Substitutions in a minibinder against adenylate kinase

The binder covers a mixed surface on adenylate kinase from the Parcubacteria group: a helical region with exposed hydrophobic side chains among charged ones, and neighboring strands and loops that bear several arginines. All structures and outcomes here are computed by a structure prediction model, not measured, and real binding may differ.

Target sequence: MFRIILLGPQGSGKGTQAELLSKKFHIPNLSMGQLLREEVAEKTVLGEQIEEILCKGDLVPETVTTQVLKKRLSQPDTQDGWIIDGFPRMMAQYETFTFGHPTHVIVLDIPRKETIQRLYGRLTCDRCGMIGNVYQGTIVGDTCPKCGGVFTKRDDDKPEAIDRRLEVYTTQTKPVIEAYRSEGIVIEINGTGSIEEVFERILDTLSL

Starting binder, 72 residues: MRDFISEEKFEELIDYFLEEFHDYALNNGYSDPEFTRKELEHFAKRFVEYADDYDDAKDKFEAFLNFLMLDQ

The predicted pose of the binder on its target:
Amino acid sequence: MFRIILLGPQGSGKGTQAELLSKKFHIPNLSMGQLLREEVAEKTVLGEQIEEILCKGDLVPETVTTQVLKKRLSQPDTQDGWIIDGFPRMMAQYETFTFGHPTHVIVLDIPRKETIQRLYGRLTCDRCGMIGNVYQGTIVGDTCPKCGGVFTKRDDDKPEAIDRRLEVYTTQTKPVIEAYRSEGIVIEINGTGSIEEVFERILDTLSL
Amino acid sequence: MRDFISEEKFEELIDYFLEEFHDYALNNGYSDPEFTRKELEHFAKRFVEYADDYDDAKDKFEAFLNFLMLDQ
Repeated sequence: MFRIILLGPQGSGKGTQAELLSKKFHIPNLSMGQLLREEVAEKTVLGEQIEEILCKGDLVPETVTTQVLKKRLSQPDTQDGWIIDGFPRMMAQYETFTFGHPTHVIVLDIPRKETIQRLYGRLTCDRCGMIGNVYQGTIVGDTCPKCGGVFTKRDDDKPEAIDRRLEVYTTQTKPVIEAYRSEGIVIEINGTGSIEEVFERILDTLSL
Repeated sequence: MRDFISEEKFEELIDYFLEEFHDYALNNGYSDPEFTRKELEHFAKRFVEYADDYDDAKDKFEAFLNFLMLDQ
């Protein structure tokens, strides 16, 4: 039985790896962002609470976020294992996560420079608008295969927001990793390389 | 619709946040579900209702987007 928490900075590819593990082991992938989006989109009681709080410019209480996950983990399809992506992200969430115990905490490690490259990875064809991605091998100046235009970086991508997100990870999420490390269930994976290479490293560590 | 936002500016706001959701998902390997355009219109109307002006509406919508992209 696998009960996996995936952690890593934004841009580390944790969502991609979570989806691959979900397919491999036939266990649900519980992306915290996706669960929050579903609650809001489906206009559930929790979703209406989140929307109302945010419309008023208020901060969403951590207890509301935790209730969304708790509701999901009560479903029958999670009883034989699960993957959680994006929770816990801070000690407050770690302390409230009493309704599930992970068997493994997988931490995707990538250098800060590579994380920035991945987050800045969107390129757009200047003629037809086709999307390219530096992480998938597209380079600024490449010829668009659809129309022959040129891939460029959009002006509205902001490096300061990326820096802030990485700082949040360093200050808020790394203490959670250390708490799980003291429990002896942390596995650190080199997150560099192709999607397939990272996935094979994860499987090797899980003795599969 | 509130009088500080034109229908054209409202549509631009929605287009901007559709692309922001797509970019976030692509860069992090997330896929479904994404909000439909109709769902984003609903949210934008709610934020415009509570906002003092266009910049405040945009700020509230950006905070909402950031929360749902799990930058909390």

In the starting design, helix 1 lies against target R122, I131 and R154. Helix 2 meets target V40, E51 and C55, and helix 3 covers target L36, I50, L54 and V60. Each variant is made from the working design, the best so far, and compared with it. Residues belong to the binder unless labeled as the target's.

1. E19Q+D23E+R46K alters three salt-bridging residues: E19 pairs with target R122 and R154, D23 with target R122, and R46 with target E51. Predicted affinity is essentially unchanged, and the starting design stays. Q19 loses its bridges, but E23 and E20 now pair with target R154, and K46 keeps the bridge to target E51. The rearranged charge pairs may offset the loss.

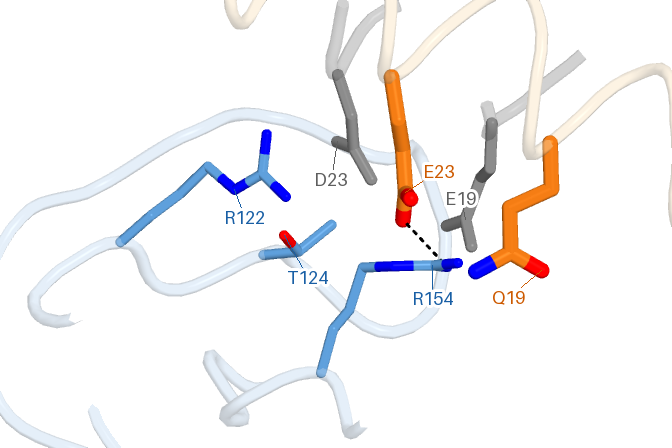
D23E and E19Q near target R122, T124 and R154, with old side chains in gray, new ones in orange and target residues in blue. Only one of the repeated predictions is pictured each time, with dashes for its possible hydrogen bonds; the description keeps to bonds found in a majority of the models.

2. F47M+Q72E changes a helix 2 ring resting on target C55 and the terminal residue, which grazes target R89. The variant is predicted to bind about as tightly and is not kept. M47 still covers target C55, while E72 only brushes target K14 and R89. Position 47 apparently does not need an aromatic ring.

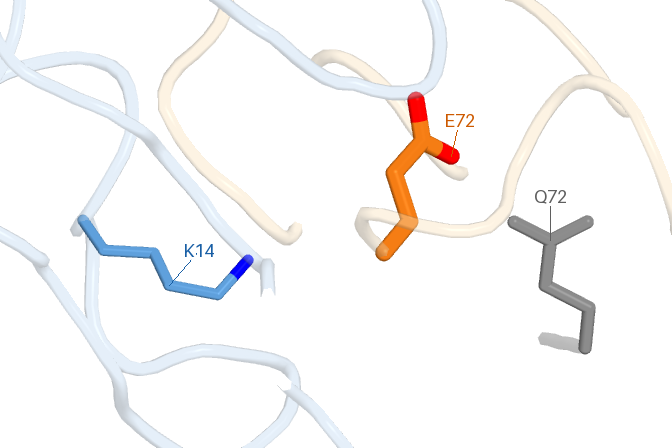
Q72E near target K14, with the old binder overlaid on the new pose.

3. E39H+L70V replaces E39, in marginal contact with target A41, and L70, whose backbone hydrogen-bonds to target R89. Predicted affinity decreases sharply. The binder cannot be placed reliably, and the sparse original contacts do not explain so large an effect. Beta-branched valine might disturb the end of helix 3, but either substitution could be responsible.

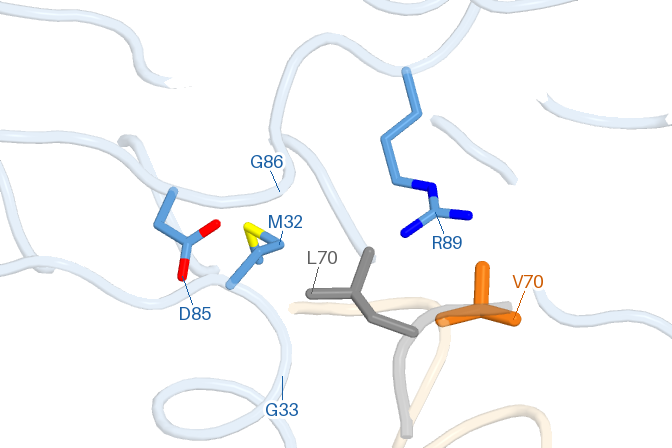
L70V overlaid on the earlier pose, near target M32, G33 and R89.

4. H22Y+F43A+R46K involves H22, which skims target I131, F43, which sits against target V40 and E51, and R46, the partner of target E51. This variant is a poorer predicted binder, with an uncertain pose. Since K46 is tolerated in variant 1 and H22 makes little contact, removal of the large F43 ring is the likeliest cause.

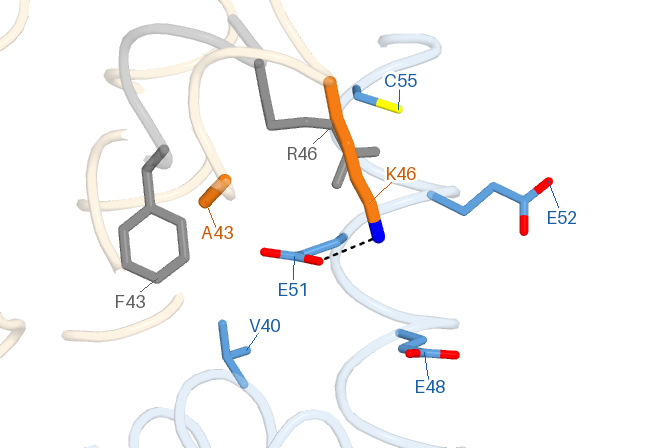
R46K and F43A beside target V40, E51 and C55.

5. D32M+L68Y changes a loop residue lightly touching target Q34 and a helix 3 leucine lying against target L36 and R37. The pair is computed to be unfavorable, and no dependable complex emerges. Tyrosine may be too bulky or polar for the space that leucine fills, although D32M could also contribute.

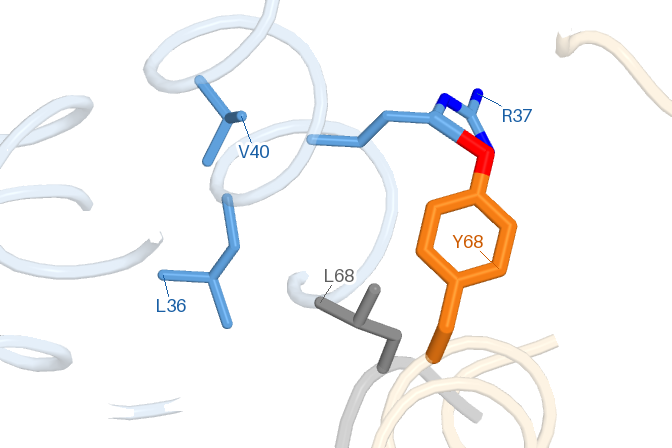
L68Y beside target L36, R37 and V40.

6. F67W+D71K replaces F67, nestled among target L36, I50, L54 and V60, and D71, at the edge of target R89. The variant is predicted to bind more weakly. Its contacts cannot be assigned with confidence. The larger indole might overfill the hydrophobic patch, or lysine might be repelled by the target arginine.

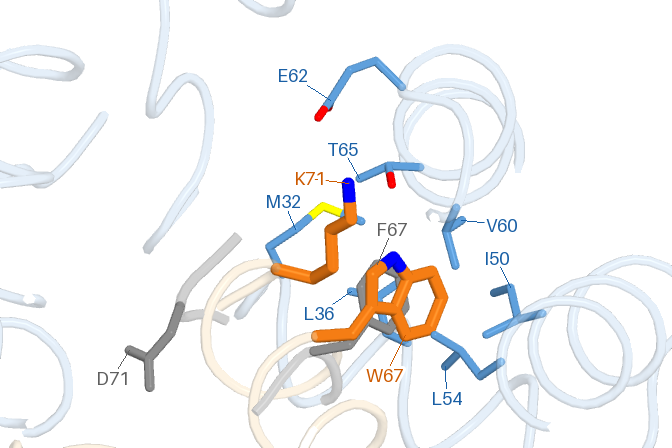
D71K and F67W overlaid on the earlier pose, with target L36, I50, L54 and V60.

7. F64M+F67G exchanges two helix 3 rings, F64 on target V40 and L54, and F67 in the adjoining hydrophobic patch. The combination is predicted to diminish binding greatly and leaves the pose unresolved. Glycine offers no side chain to bury and tends to destabilize helices, making F67G the stronger suspect.

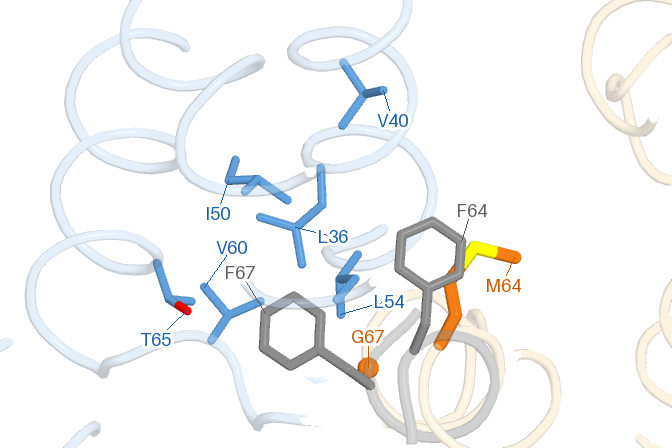
F67G and F64M among target L36, V40, I50, L54 and V60.

8. P33K+F64V alters the loop proline against target Q34 and the ring on target V40 and L54. Predicted affinity decreases, and the binder has no well-defined placement. Valine may be too short to reach the target from position 64 and is less suited to a helix, while losing proline could loosen the loop.

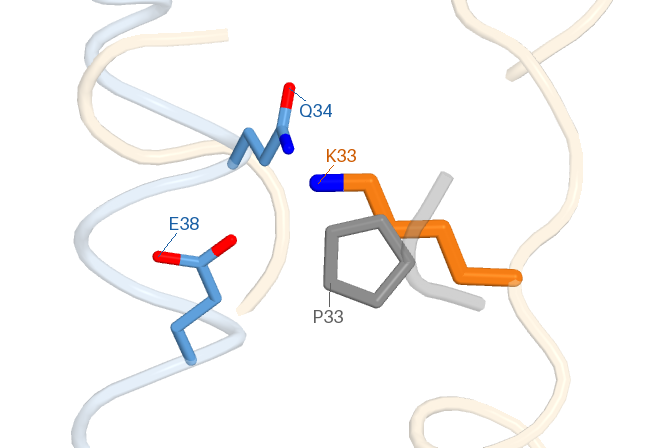
P33K overlaid on the earlier pose, near target Q34 and E38.

9. E19D+F64V shortens the acid bridging target R122 and R154 and again replaces the ring on target V40 and L54. The result is a far poorer predicted binder, without a trustworthy pose. Both variants with V64 lose ground, which casts suspicion on valine. The larger drop here may reflect the shorter reach of aspartate, since glutamine, as long as glutamate, is tolerated in variant 1.

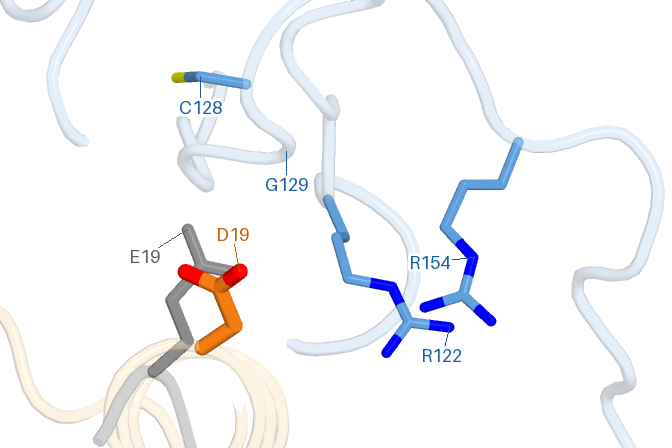
E19D near target R122 and R154.

10. D23Y+N27M changes two polar residues of helix 1: D23 pairs with target R122, and N27 hydrogen-bonds to target N133 and the backbone of target L119. Predicted affinity increases, and this becomes the working design. Y23 lies against target R122 and I131 and hydrogen-bonds to target N133 and the backbones of target L119 and R122. M27 rests on target L119, and E20 picks up a salt bridge to target R122. The pair seems to add buried surface while replacing the polar contacts it removes.

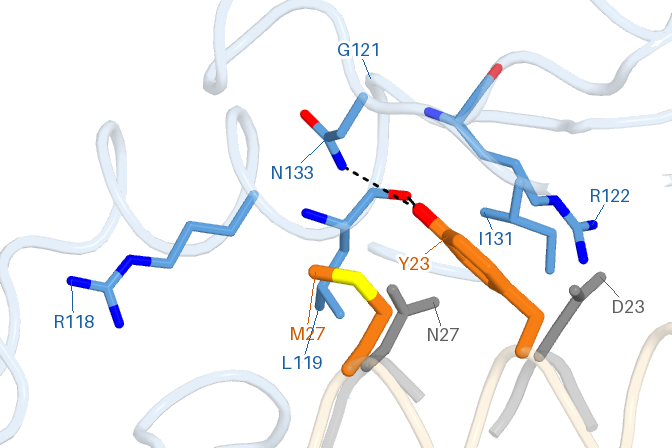
D23Y and N27M among target L119, R122, I131 and N133.

11. Y23D+P33E reverts the tyrosine on target R122 and I131 and replaces P33, which now has no consistent target contact. The variant is predicted to bind more weakly and is dropped. D23 forms salt bridges with target R122 and R154, while E33 stays unengaged. This suggests that the packing and hydrogen bonds of tyrosine outweigh those charge pairs, though an effect on the loop is possible.

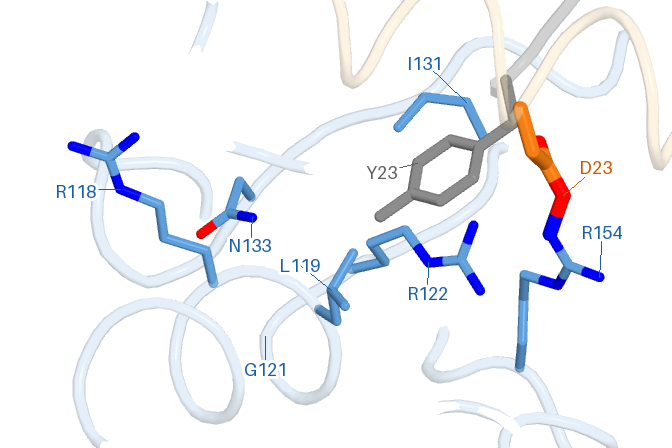
Y23D near target R122, I131, N133 and R154.

12. L26N+H42R+F47I replaces L26 on target I131, H42, hydrogen-bonded to target K43 and E51, and F47 on target L54 and C55. The set is predicted to boost binding, and all three are carried forward. R42 forms a salt bridge with target E51 despite the nearby positive charge of target K43, and R46 gains one with target E48. I47 still touches target C55, whereas N26 makes no lasting contact. Better pairing with the acidic target helix is a plausible reason, but no substitution is isolated.

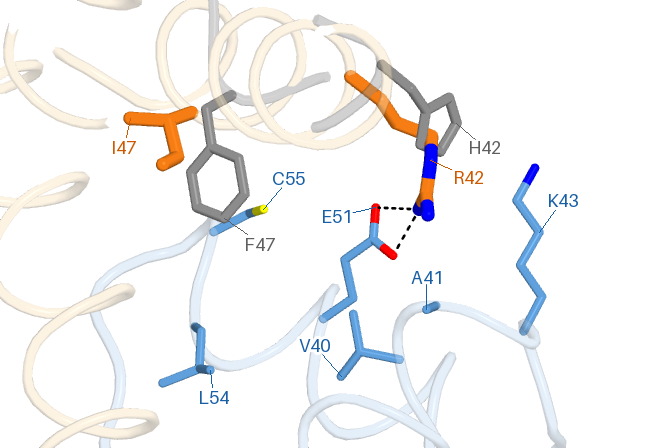
H42R and F47I beside target K43, E51, L54 and C55.

13. E20A+R42L removes two charges: E20 bridges target R122 and R154, and R42 bridges target E51, each also lying near a like charge. The change is computed to be unfavorable and is not retained. Neither new side chain engages the target, and R46 loses its bridge to target E48. The lost attractions probably outweigh any relief from repulsion.

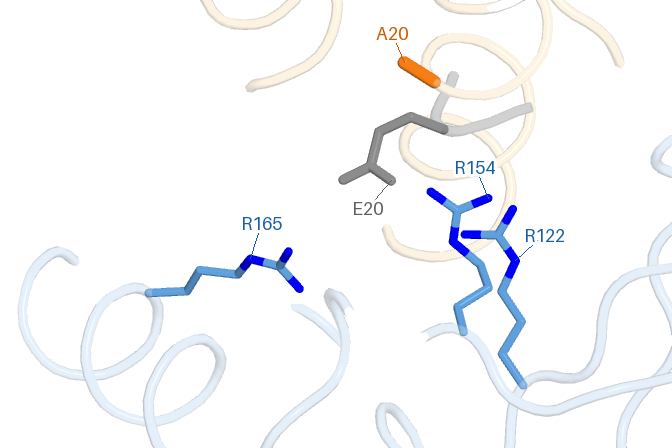
E20A near target R122, R154 and R165.

14. Y30V+M69Y changes a loop tyrosine hydrogen-bonded to target D85 and a helix 3 methionine that just reaches target R37. This is a better predicted binder and becomes the working design. Y69 lies against target R37, which V30 only grazes. The binder shifts, so that K60 gains a hydrogen bond to the backbone of target K56, while Y24 leaves target R165 and Y23 loses its bond to target L119. A ring against arginine is often favorable, but the benefit could also come from the repositioning.

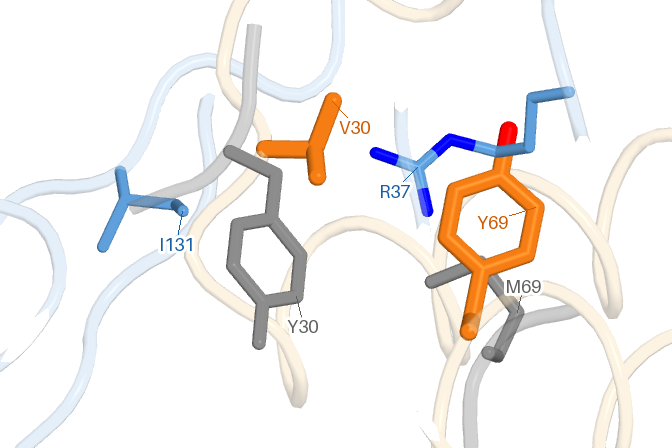
Y30V and M69Y with target R37 and I131, the old binder overlaid on the new pose.

15. Y69R+Q72M replaces the tyrosine on target R37 and the terminal glutamine, now against target G33 and L36. Predicted affinity decreases steeply, so the working design stands. The pose moves again, placing R69 near target R154 and M72 on target R37. E34 loses its salt bridge to target R37, and L68 leaves target L36. Adding a positive charge in this arginine-rich region likely accounts for part of the loss.

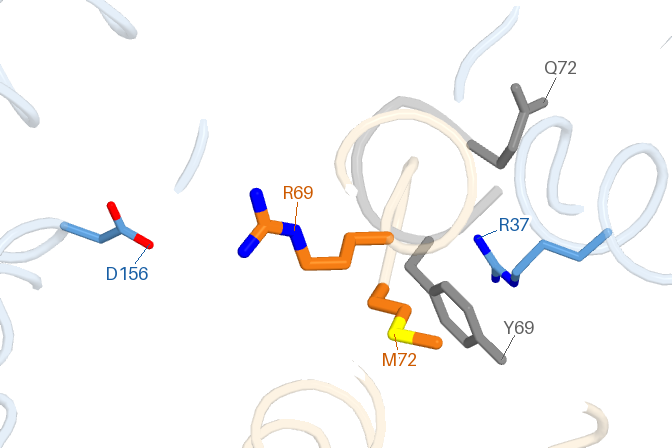
Q72M and Y69R with target R37 and D156, the old binder overlaid on the new pose.

16. Y23F+N28I+E34D alters Y23, now against target R154 and D157, N28, on the fringe of target Q10 and R122, and E34, paired with target R37. Together they are predicted to diminish binding and are discarded. F23 retains only target R154, and I28 meets target Q10. D34 loses the salt bridge, and neighboring F35 loses its packing against target R37, V40 and A41. The shorter acid may release this loop, and the missing tyrosine hydroxyl may matter as well.

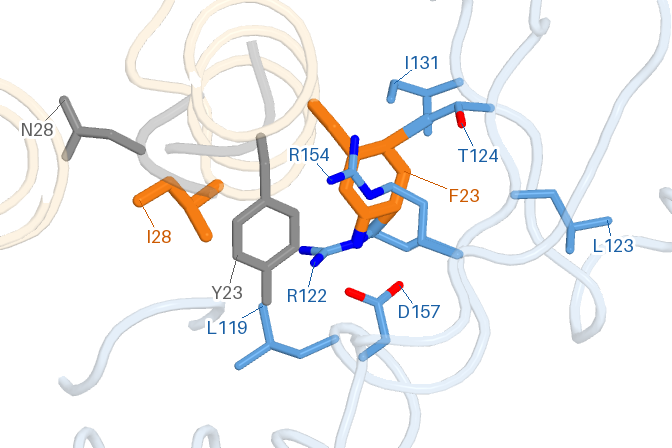
Y23F and N28I near target R122, R154 and D157, the old binder overlaid on the new pose.

17. E62K+F64M changes two helix 3 residues: E62, with no regular target partner, and F64, now on target L54 and C55. The variant is predicted to bind more tightly, and both substitutions are kept. K62 forms a salt bridge with target D156, although target R154 is close, and M64 preserves the contacts of the ring. Helix 1 adds contacts with target R122, T124 and C128. The new charge pair may help seat the binder, while flexible methionine appears long enough to stand in for phenylalanine.

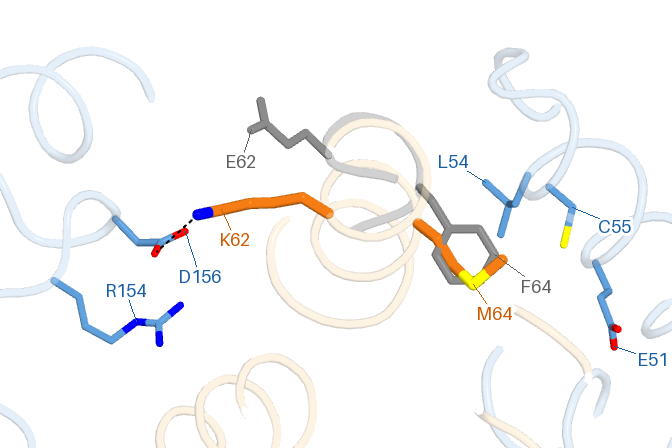
F64M and E62K with target L54, C55, R154 and D156.

18. Y24F+Y50L replaces Y24, in slight contact with target R154 and D156, and Y50, which covers target E52, C55 and K56 and hydrogen-bonds to the glutamate. The pair is computed to be roughly neutral and is not adopted. F24 remains peripheral, and L50 keeps target C55 and K56. The bond to target E52 seems dispensable, though new contacts from H22 and E34 may compensate.

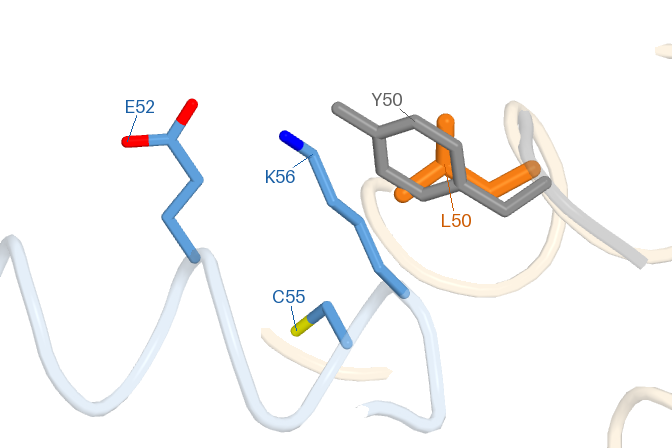
Y50L beside target E52, C55 and K56.

The best design overall is variant 17, which carries D23Y+L26N+N27M+Y30V+H42R+F47I+E62K+F64M+M69Y. It is a far better predicted binder than the starting design, and its interface is modelled with confidence.

Final sequence: MRDFISEEKFEELIDYFLEEFHYYANMNGVSDPEFTRKELERFAKRIVEYADDYDDAKDKFKAMLNFLYLDQ

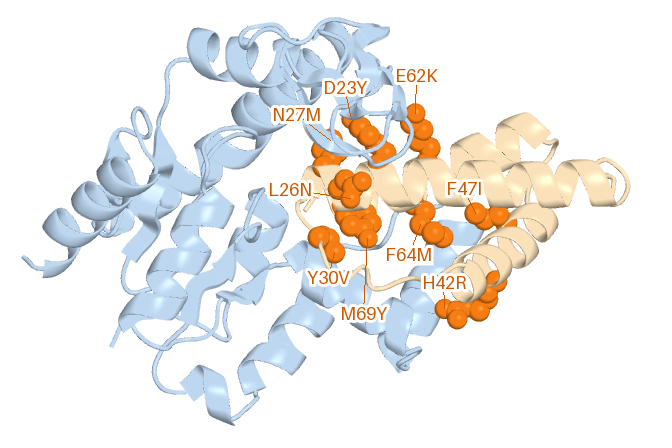
The final complex, with the target in pale blue, the binder in pale orange and side chains that differ from the start as orange spheres.

Because the substitutions come in groups, preferences at single positions are inferences. The predictions favor a core of sizable hydrophobic side chains over target L36, V40, L54, C55 and V60: phenylalanine at binder positions 43 and 67, leucine at 68, and methionine or phenylalanine at 64, with F35 alongside. Positions 47 and 50 accept either aromatic or aliphatic residues.

Around this core, the predictions favor complementary charges: R42 and R46 facing target E51 and its acidic neighbors, E20 at target R154, E34 at target R37, and K62 at target D156. Tyrosines at 23 and 69 suit the target arginines against which they lie. The changes to avoid are those seen in poorer predicted binders: small residues at 43, 64 or 67, larger rings at 67 or 68, a positive charge at 69, loss of the tyrosine at 23, shorter acids at 19 or 34, removal of the charges at 20 and 42, and the E39H+L70V pair.